The target is a DUF86 domain-containing protein from Thermomicrobia.

Target sequence: MSADRDRRYLQYIREAIGLIERRTRGGRDAFLQDLDVQDAVLWRLQTLAEATGKLSEELNRRHPEIRWRAVPETISGTCQAWVSRDCD

Starting binder sequence: MKKKNKKKFIKAFRELLRNFKDAKEAYPDAVDEEDLEEFEEFLEEVEEAEELSRADMLWLQMLALKIFKKMIDVLLKKLDKKDKKKKKKQ

Folding the sequences together gives this model.
Amino acid sequence: MSADRDRRYLQYIREAIGLIERRTRGGRDAFLQDLDVQDAVLWRLQTLAEATGKLSEELNRRHPEIRWRAVPETISGTCQAWVSRDCD
Amino acid sequence: MKKKNKKKFIKAFRELLRNFKDAKEAYPDAVDEEDLEEFEEFLEEVEEAEELSRADMLWLQMLALKIFKKMIDVLLKKLDKKDKKKKKKQ
């Protein structure tokens, strides 16, 4: 049950990262100049953070040397702070 | 972006870099050395800048996701091995 759910979320996350990579294939300079791509990536990061937050605690405990939640926590925290300018 | 927020983001990404390095030690095939070097080099560039632009923050996150994607591949292979063992026990 949890292993099948984790696999589905991991596959979704991998796919979503691949989509981001395709949208940014033009390189950093092109990315810096394209606000539409930047907005699409930001939205994707938010949905990725939600998906990674749903990964099971069993997965995290089995790989304690890999902080699987560190990636979503970093992404979620930076996206939230960037979107909300009210956090003083 | 405020200097206070930049310092918080840099700290978070430094912790993430440490996590990636720990993962590479535990699972050498899970972390590509070139991807890790690119992430660390860009993080140093961003840390030295006066401000963190939105675009630079997003690019840094994309570099981190590139590393994370390979780690996901390794984890999926481990989950597949467990499924094969469960099927054999039927």

All structures and effects on binding described here are computed predictions, not measurements.

## Mutant 1: Ala12Leu

Ala12Leu is a predicted gain for binding over the starting design. Ala12, in the binder's first helix, only grazes target Thr74, whereas leucine also reaches Glu73 and Gly77. These contacts remain light and others shift around the interface, so better filling of this shallow surface is only a tentative explanation. The substitution is carried forward.

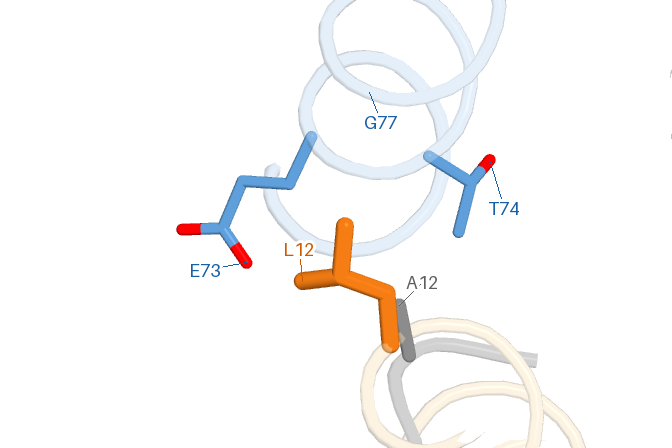
Ala12Leu beside target Glu73, Thr74 and Gly77, with the old side chain in gray, the new one in orange and target residues in blue. Throughout, dashed lines are the polar contacts of just the one model drawn; the text counts only contacts that most of the models share.

## Mutant 2: Leu16Thr/Phe42Trp/Arg54Trp/Leu79Trp

The Leu16Thr/Phe42Trp/Arg54Trp/Leu79Trp change is predicted to be neutral for binding and is not kept. Thr16 retains contact with target Ala70 but loses Thr74, and Trp42 rests on target Arg28 as phenylalanine did. Trp54 exchanges backbone hydrogen bonds to target Trp82 and Ser84 for packing against Leu42, Thr78, Ala81 and Trp82. Trp79 turns a glancing contact into packing against target Asp6, Arg7, Leu10 and Leu59. Gains and losses may cancel, but the individual effects cannot be separated.

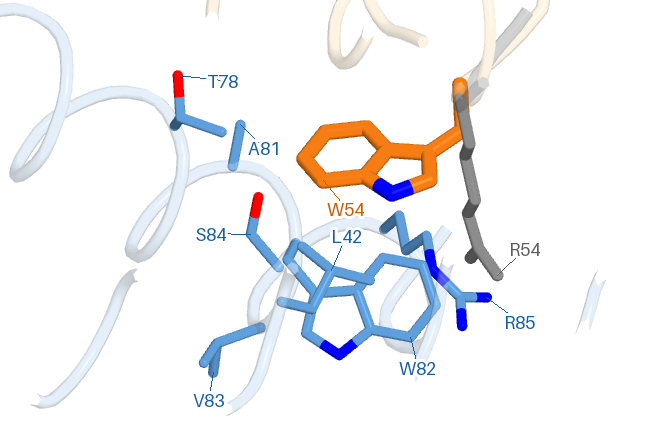
Arg54Trp with target Leu42, Thr78, Ala81 and Trp82.

## Mutant 3: Phe42Ala/Leu52Ala/Gln61Leu/Leu65Lys

Phe42Ala/Leu52Ala/Gln61Leu/Leu65Lys in the binder is expected to lower affinity for the target sharply, and is discarded. The alanines give up packing on target Arg28 and a faint contact with Cys87 and Asp88, respectively. In the third helix, Leu61 still packs but cannot make the glutamine's hydrogen bonds to target Thr74, Thr78 and the Ile75 backbone. Lys65 gains a salt bridge to target Glu21 but places a charge beside Ile17 and Ile20. Lost hydrogen bonds and a charge on a hydrophobic surface are plausible costs, although no substitution is tested alone.

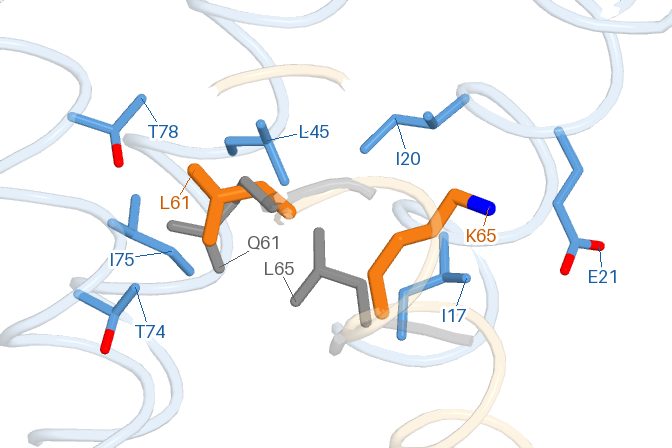
Gln61Leu and Leu65Lys with target Ile17, Ile20, Glu21, Leu45, Thr74, Ile75 and Thr78.

## Mutant 4: Asp56Gln

If the binder takes on Asp56Gln, its predicted engagement with the target is preserved. Asp56, in the third helix, forms a salt bridge with target Arg28, while the uncharged glutamine merely brushes Leu32. The bridge appears dispensable, but with no gain the aspartate stays.

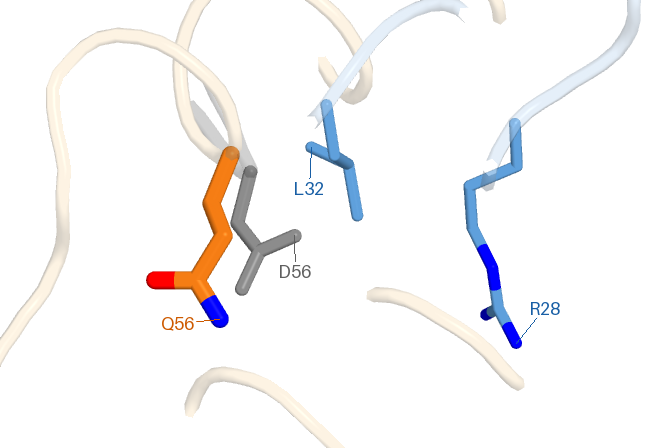
Asp56Gln with target Arg28 and Leu32.

## Mutant 5: Phe68Ile

After Phe68Ile, the binder's modelled affinity is on a par with that of the best design so far. The ring in the third helix contacts target Ile13, Ile66, Trp68 and Val71, of which isoleucine keeps only Val71. Binder Ile72 now reaches target Trp68, which may partly compensate. Phe68 is retained.

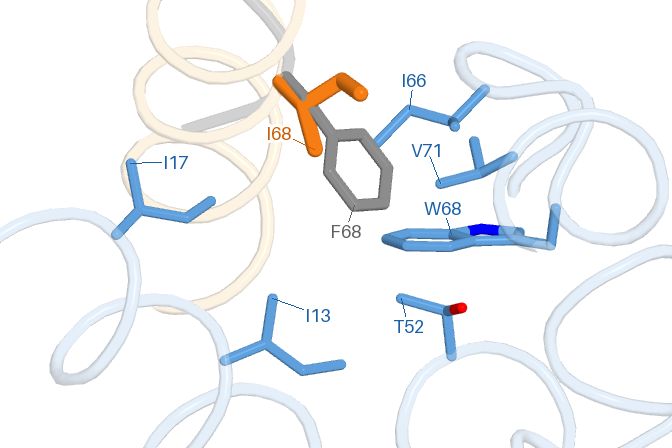
Phe68Ile with target Ile13, Ile66, Trp68 and Val71.

## Mutant 6: Asp73Glu

For Asp73Glu, the predicted affinity is essentially flat. Both third-helix side chains lie against target Arg14, but the longer glutamate loses the salt bridge. This ion pair seems to contribute little, perhaps because water competes for the charges. The substitution is not adopted.

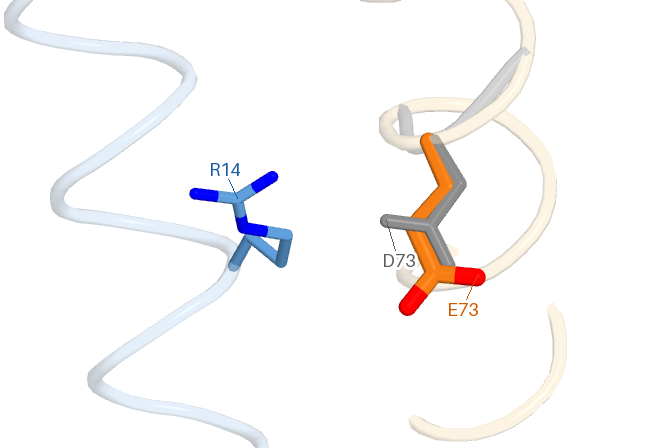
Asp73Glu with target Arg14.

## Mutant 7: Ala23Thr

Ala23Thr is a computed gain for binding. Ala23, late in the first helix, scarcely reaches target Glu65. Threonine packs against target Ile66 and hydrogen-bonds to the Arg67 backbone, its methyl and hydroxyl groups apparently suiting a loop that offers both kinds of partner. Nearby, binder Leu16 and Phe20 gain contact with target Val71, and Tyr27 with Ile66. This mutant becomes the best design so far.

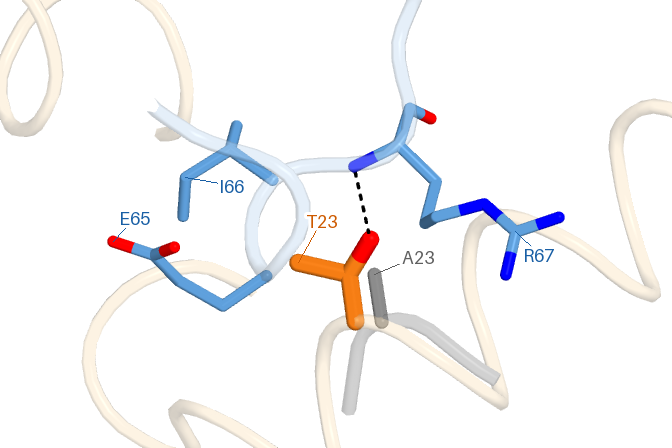
Ala23Thr with target Glu65, Ile66 and Arg67.

## Mutant 8: Leu75Thr

The Leu75Thr change is predicted to hurt binding severely. Leu75, in the third helix, sits against target Leu10, His63 and Ile66. Threonine keeps the first two and trades Ile66 for Trp68, while binder Thr23 loses its hydrogen bond to the target's Arg67 backbone. A shorter, polar side chain probably fits this largely hydrophobic site poorly. Leucine is retained.

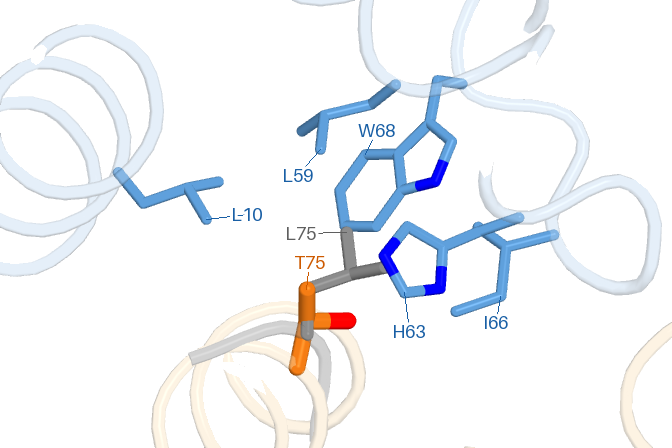
Leu75Thr with target Leu10, His63, Ile66 and Trp68.

## Mutant 9: Leu75Tyr

Leu75Tyr in the binder is expected to lower affinity substantially. Tyrosine contacts target Leu10, Leu59, His63 and Trp68 but loses Ile66, and the hydrogen bond from binder Thr23 moves from the target's Arg67 backbone to that of Glu65. Both replacements at position 75 add a hydroxyl and alter contacts with the same loop, suggesting that the site prefers leucine's shape and nonpolar character. The mutant is discarded.

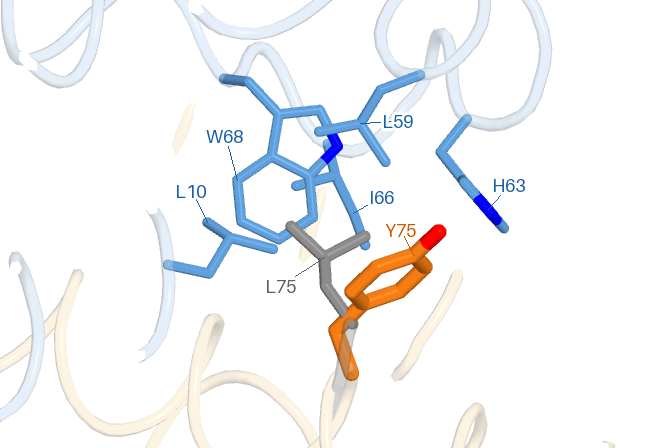
Leu75Tyr with target Leu10, Leu59, His63, Ile66 and Trp68.

## Mutant 10: Arg54Lys

With Arg54Lys, the binder's predicted engagement with the target is maintained. At the start of the third helix, lysine reproduces arginine's packing and backbone hydrogen bond with target Trp82, and adds contact with Cys87 and a salt bridge to Asp88. These additions involve the end of the target chain, where flexibility may limit their value. Arg54 stays.

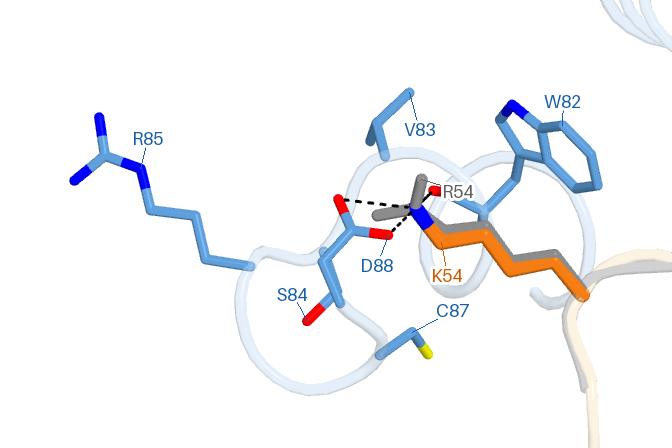
Arg54Lys with target Trp82, Cys87 and Asp88.

## Mutant 11: Leu58Phe

After Leu58Phe, the binder shows a loss in predicted affinity relative to the best design so far. Leucine in the third helix packs among target Phe31, Gln38, Leu42 and Trp82. Phenylalanine keeps Phe31 and Trp82 but exchanges the others for Thr24 and Val41, and neighbouring binder Trp59 loses its contact with Thr24. The larger ring may crowd a site that leucine already fills. It is not kept.

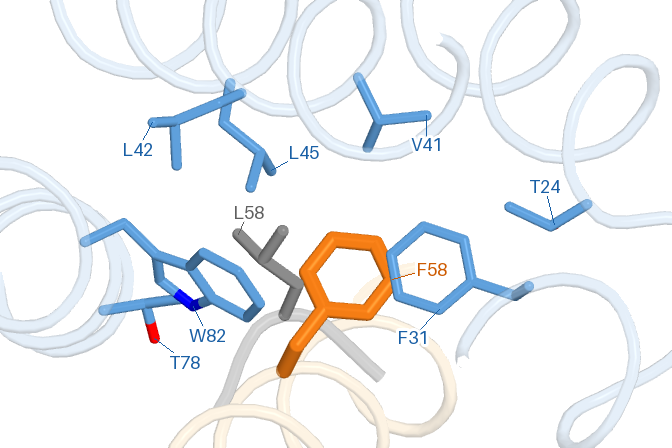
Leu58Phe with target Thr24, Phe31, Val41, Leu42 and Trp82.

## Mutant 12: Glu15Leu

For Glu15Leu, the computed affinity is about level. Glu15, in the first helix, lies near the like-charged target Glu73. Leucine removes that pairing and packs on target Ala70, but this is apparently not enough to matter, and the substitution is not adopted.

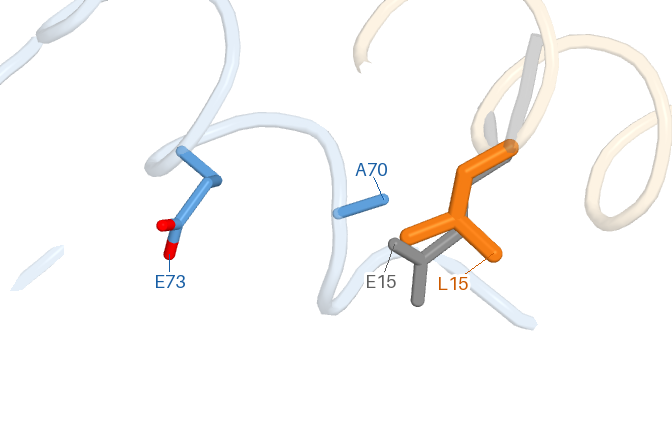
Glu15Leu with target Ala70 and Glu73.

## Mutant 13: Glu15Lys/Glu45Phe/Ile72Val/Lys84Gly

Glu15Lys/Glu45Phe/Ile72Val/Lys84Gly is a predicted gain for binding, and all four substitutions are carried forward. Lys15 packs on target Ala70 and converts the like-charge pairing with Glu73 into a salt bridge. Phe45, in the second helix, gives up a salt bridge to target Arg28 and only skims that residue. Val72 retains target Leu10 and Arg14 but loses Ile13, and position 84, in the binder's tail, has no persistent target contact before or after. The charge reversal is an attractive explanation, but no mutant isolates it.

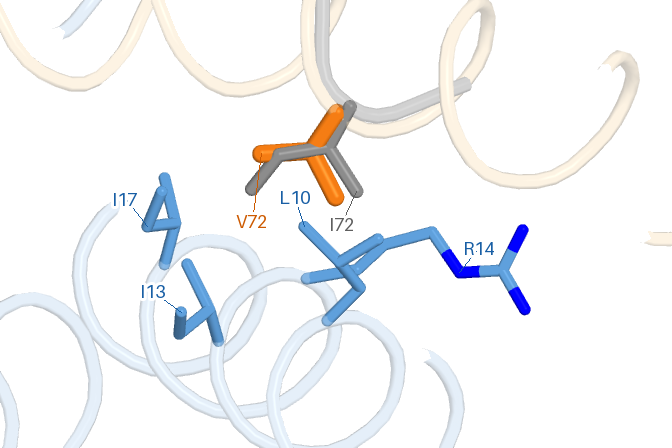
Ile72Val with target Leu10, Ile13 and Arg14.

## Mutant 14: Tyr27Phe

The Tyr27Phe change is neutral for predicted binding. In the loop after the binder's first helix, either ring packs against target Glu65 and Ile66, so the hydroxyl appears unnecessary. Tyr27 is retained.

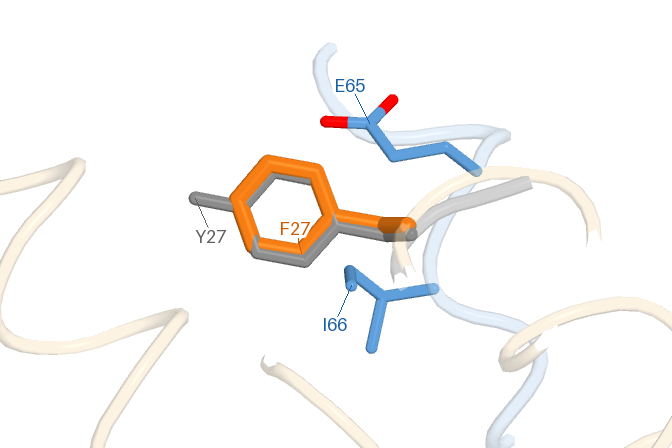
Tyr27Phe with target Glu65 and Ile66.

## Mutant 15: Thr23Ala

Thr23Ala in the binder is expected to lower affinity for the target. Restoring alanine removes the packing on target Ile66 and the hydrogen bond to the Arg67 backbone, leaving a slight touch on Glu65. Binder Phe20 also loses target Val71, and binder Asp22 its salt bridge to Arg67. The reversal supports a role for threonine in anchoring the first helix, and Thr23 stays.

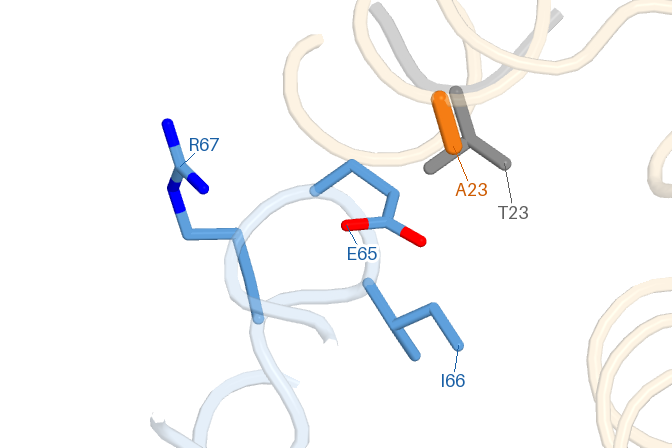
Thr23Ala with target Glu65, Ile66 and Arg67.

## Mutant 16: Asp56Glu

If the binder takes on Asp56Glu, its modelled engagement with the target is essentially unchanged. Although it keeps the charge, glutamate behaves like glutamine, losing the salt bridge to target Arg28 and only grazing Leu32. This again suggests that the bridge matters little. The substitution is not kept.

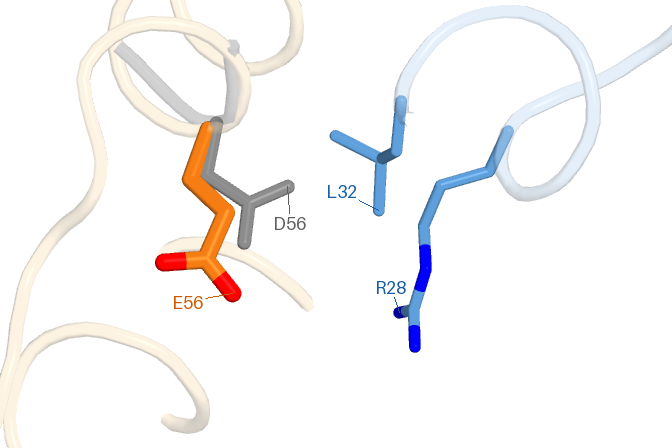
Asp56Glu with target Arg28 and Leu32.

## Final design and target preferences

The best design overall is mutant 13, which carries Ala12Leu/Glu15Lys/Ala23Thr/Glu45Phe/Ile72Val/Lys84Gly relative to the start. It is predicted to bind far better than the starting design, with a confidently modelled interface.

Final binder sequence: MKKKNKKKFIKLFRKLLRNFKDTKEAYPDAVDEEDLEEFEEFLEFVEEAEELSRADMLWLQMLALKIFKKMVDVLLKKLDKKDGKKKKKQ

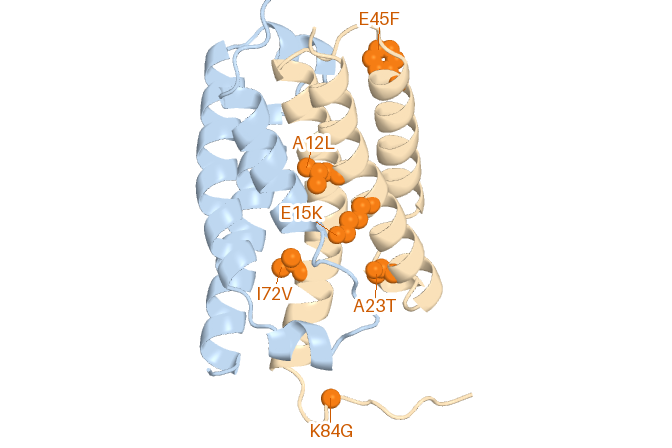
The final complex, with the target in pale blue, the binder in pale orange and side chains that differ from the start as orange spheres.

The predictions favor a binder whose third helix lays well-fitted hydrophobic side chains along the target. The clearest preferences are for leucine at binder position 75, against target Leu10, His63 and Ile66, and at position 58, against Phe31 and Trp82. Binder Trp59, Leu65, Phe68 and Leu76 extend this surface, although position 68 tolerates isoleucine. Gln61, which hydrogen-bonds to target Thr74 and Thr78, is prudent to keep together with Leu65, on the evidence of one combined mutant.

On the first helix, the predictions favor leucine over alanine at position 12, and threonine at 23 to meet target Ile66 and the Arg67 backbone. Lysine at 15 complements target Glu73, though its benefit is seen only in combination, and either aromatic ring tested serves at 27.

The predictions disfavor threonine or tyrosine at binder position 75, phenylalanine at 58 and alanine at 23. They give little weight to the salt bridges from positions 54, 56 and 73, and added contacts alone do not reliably improve predicted binding.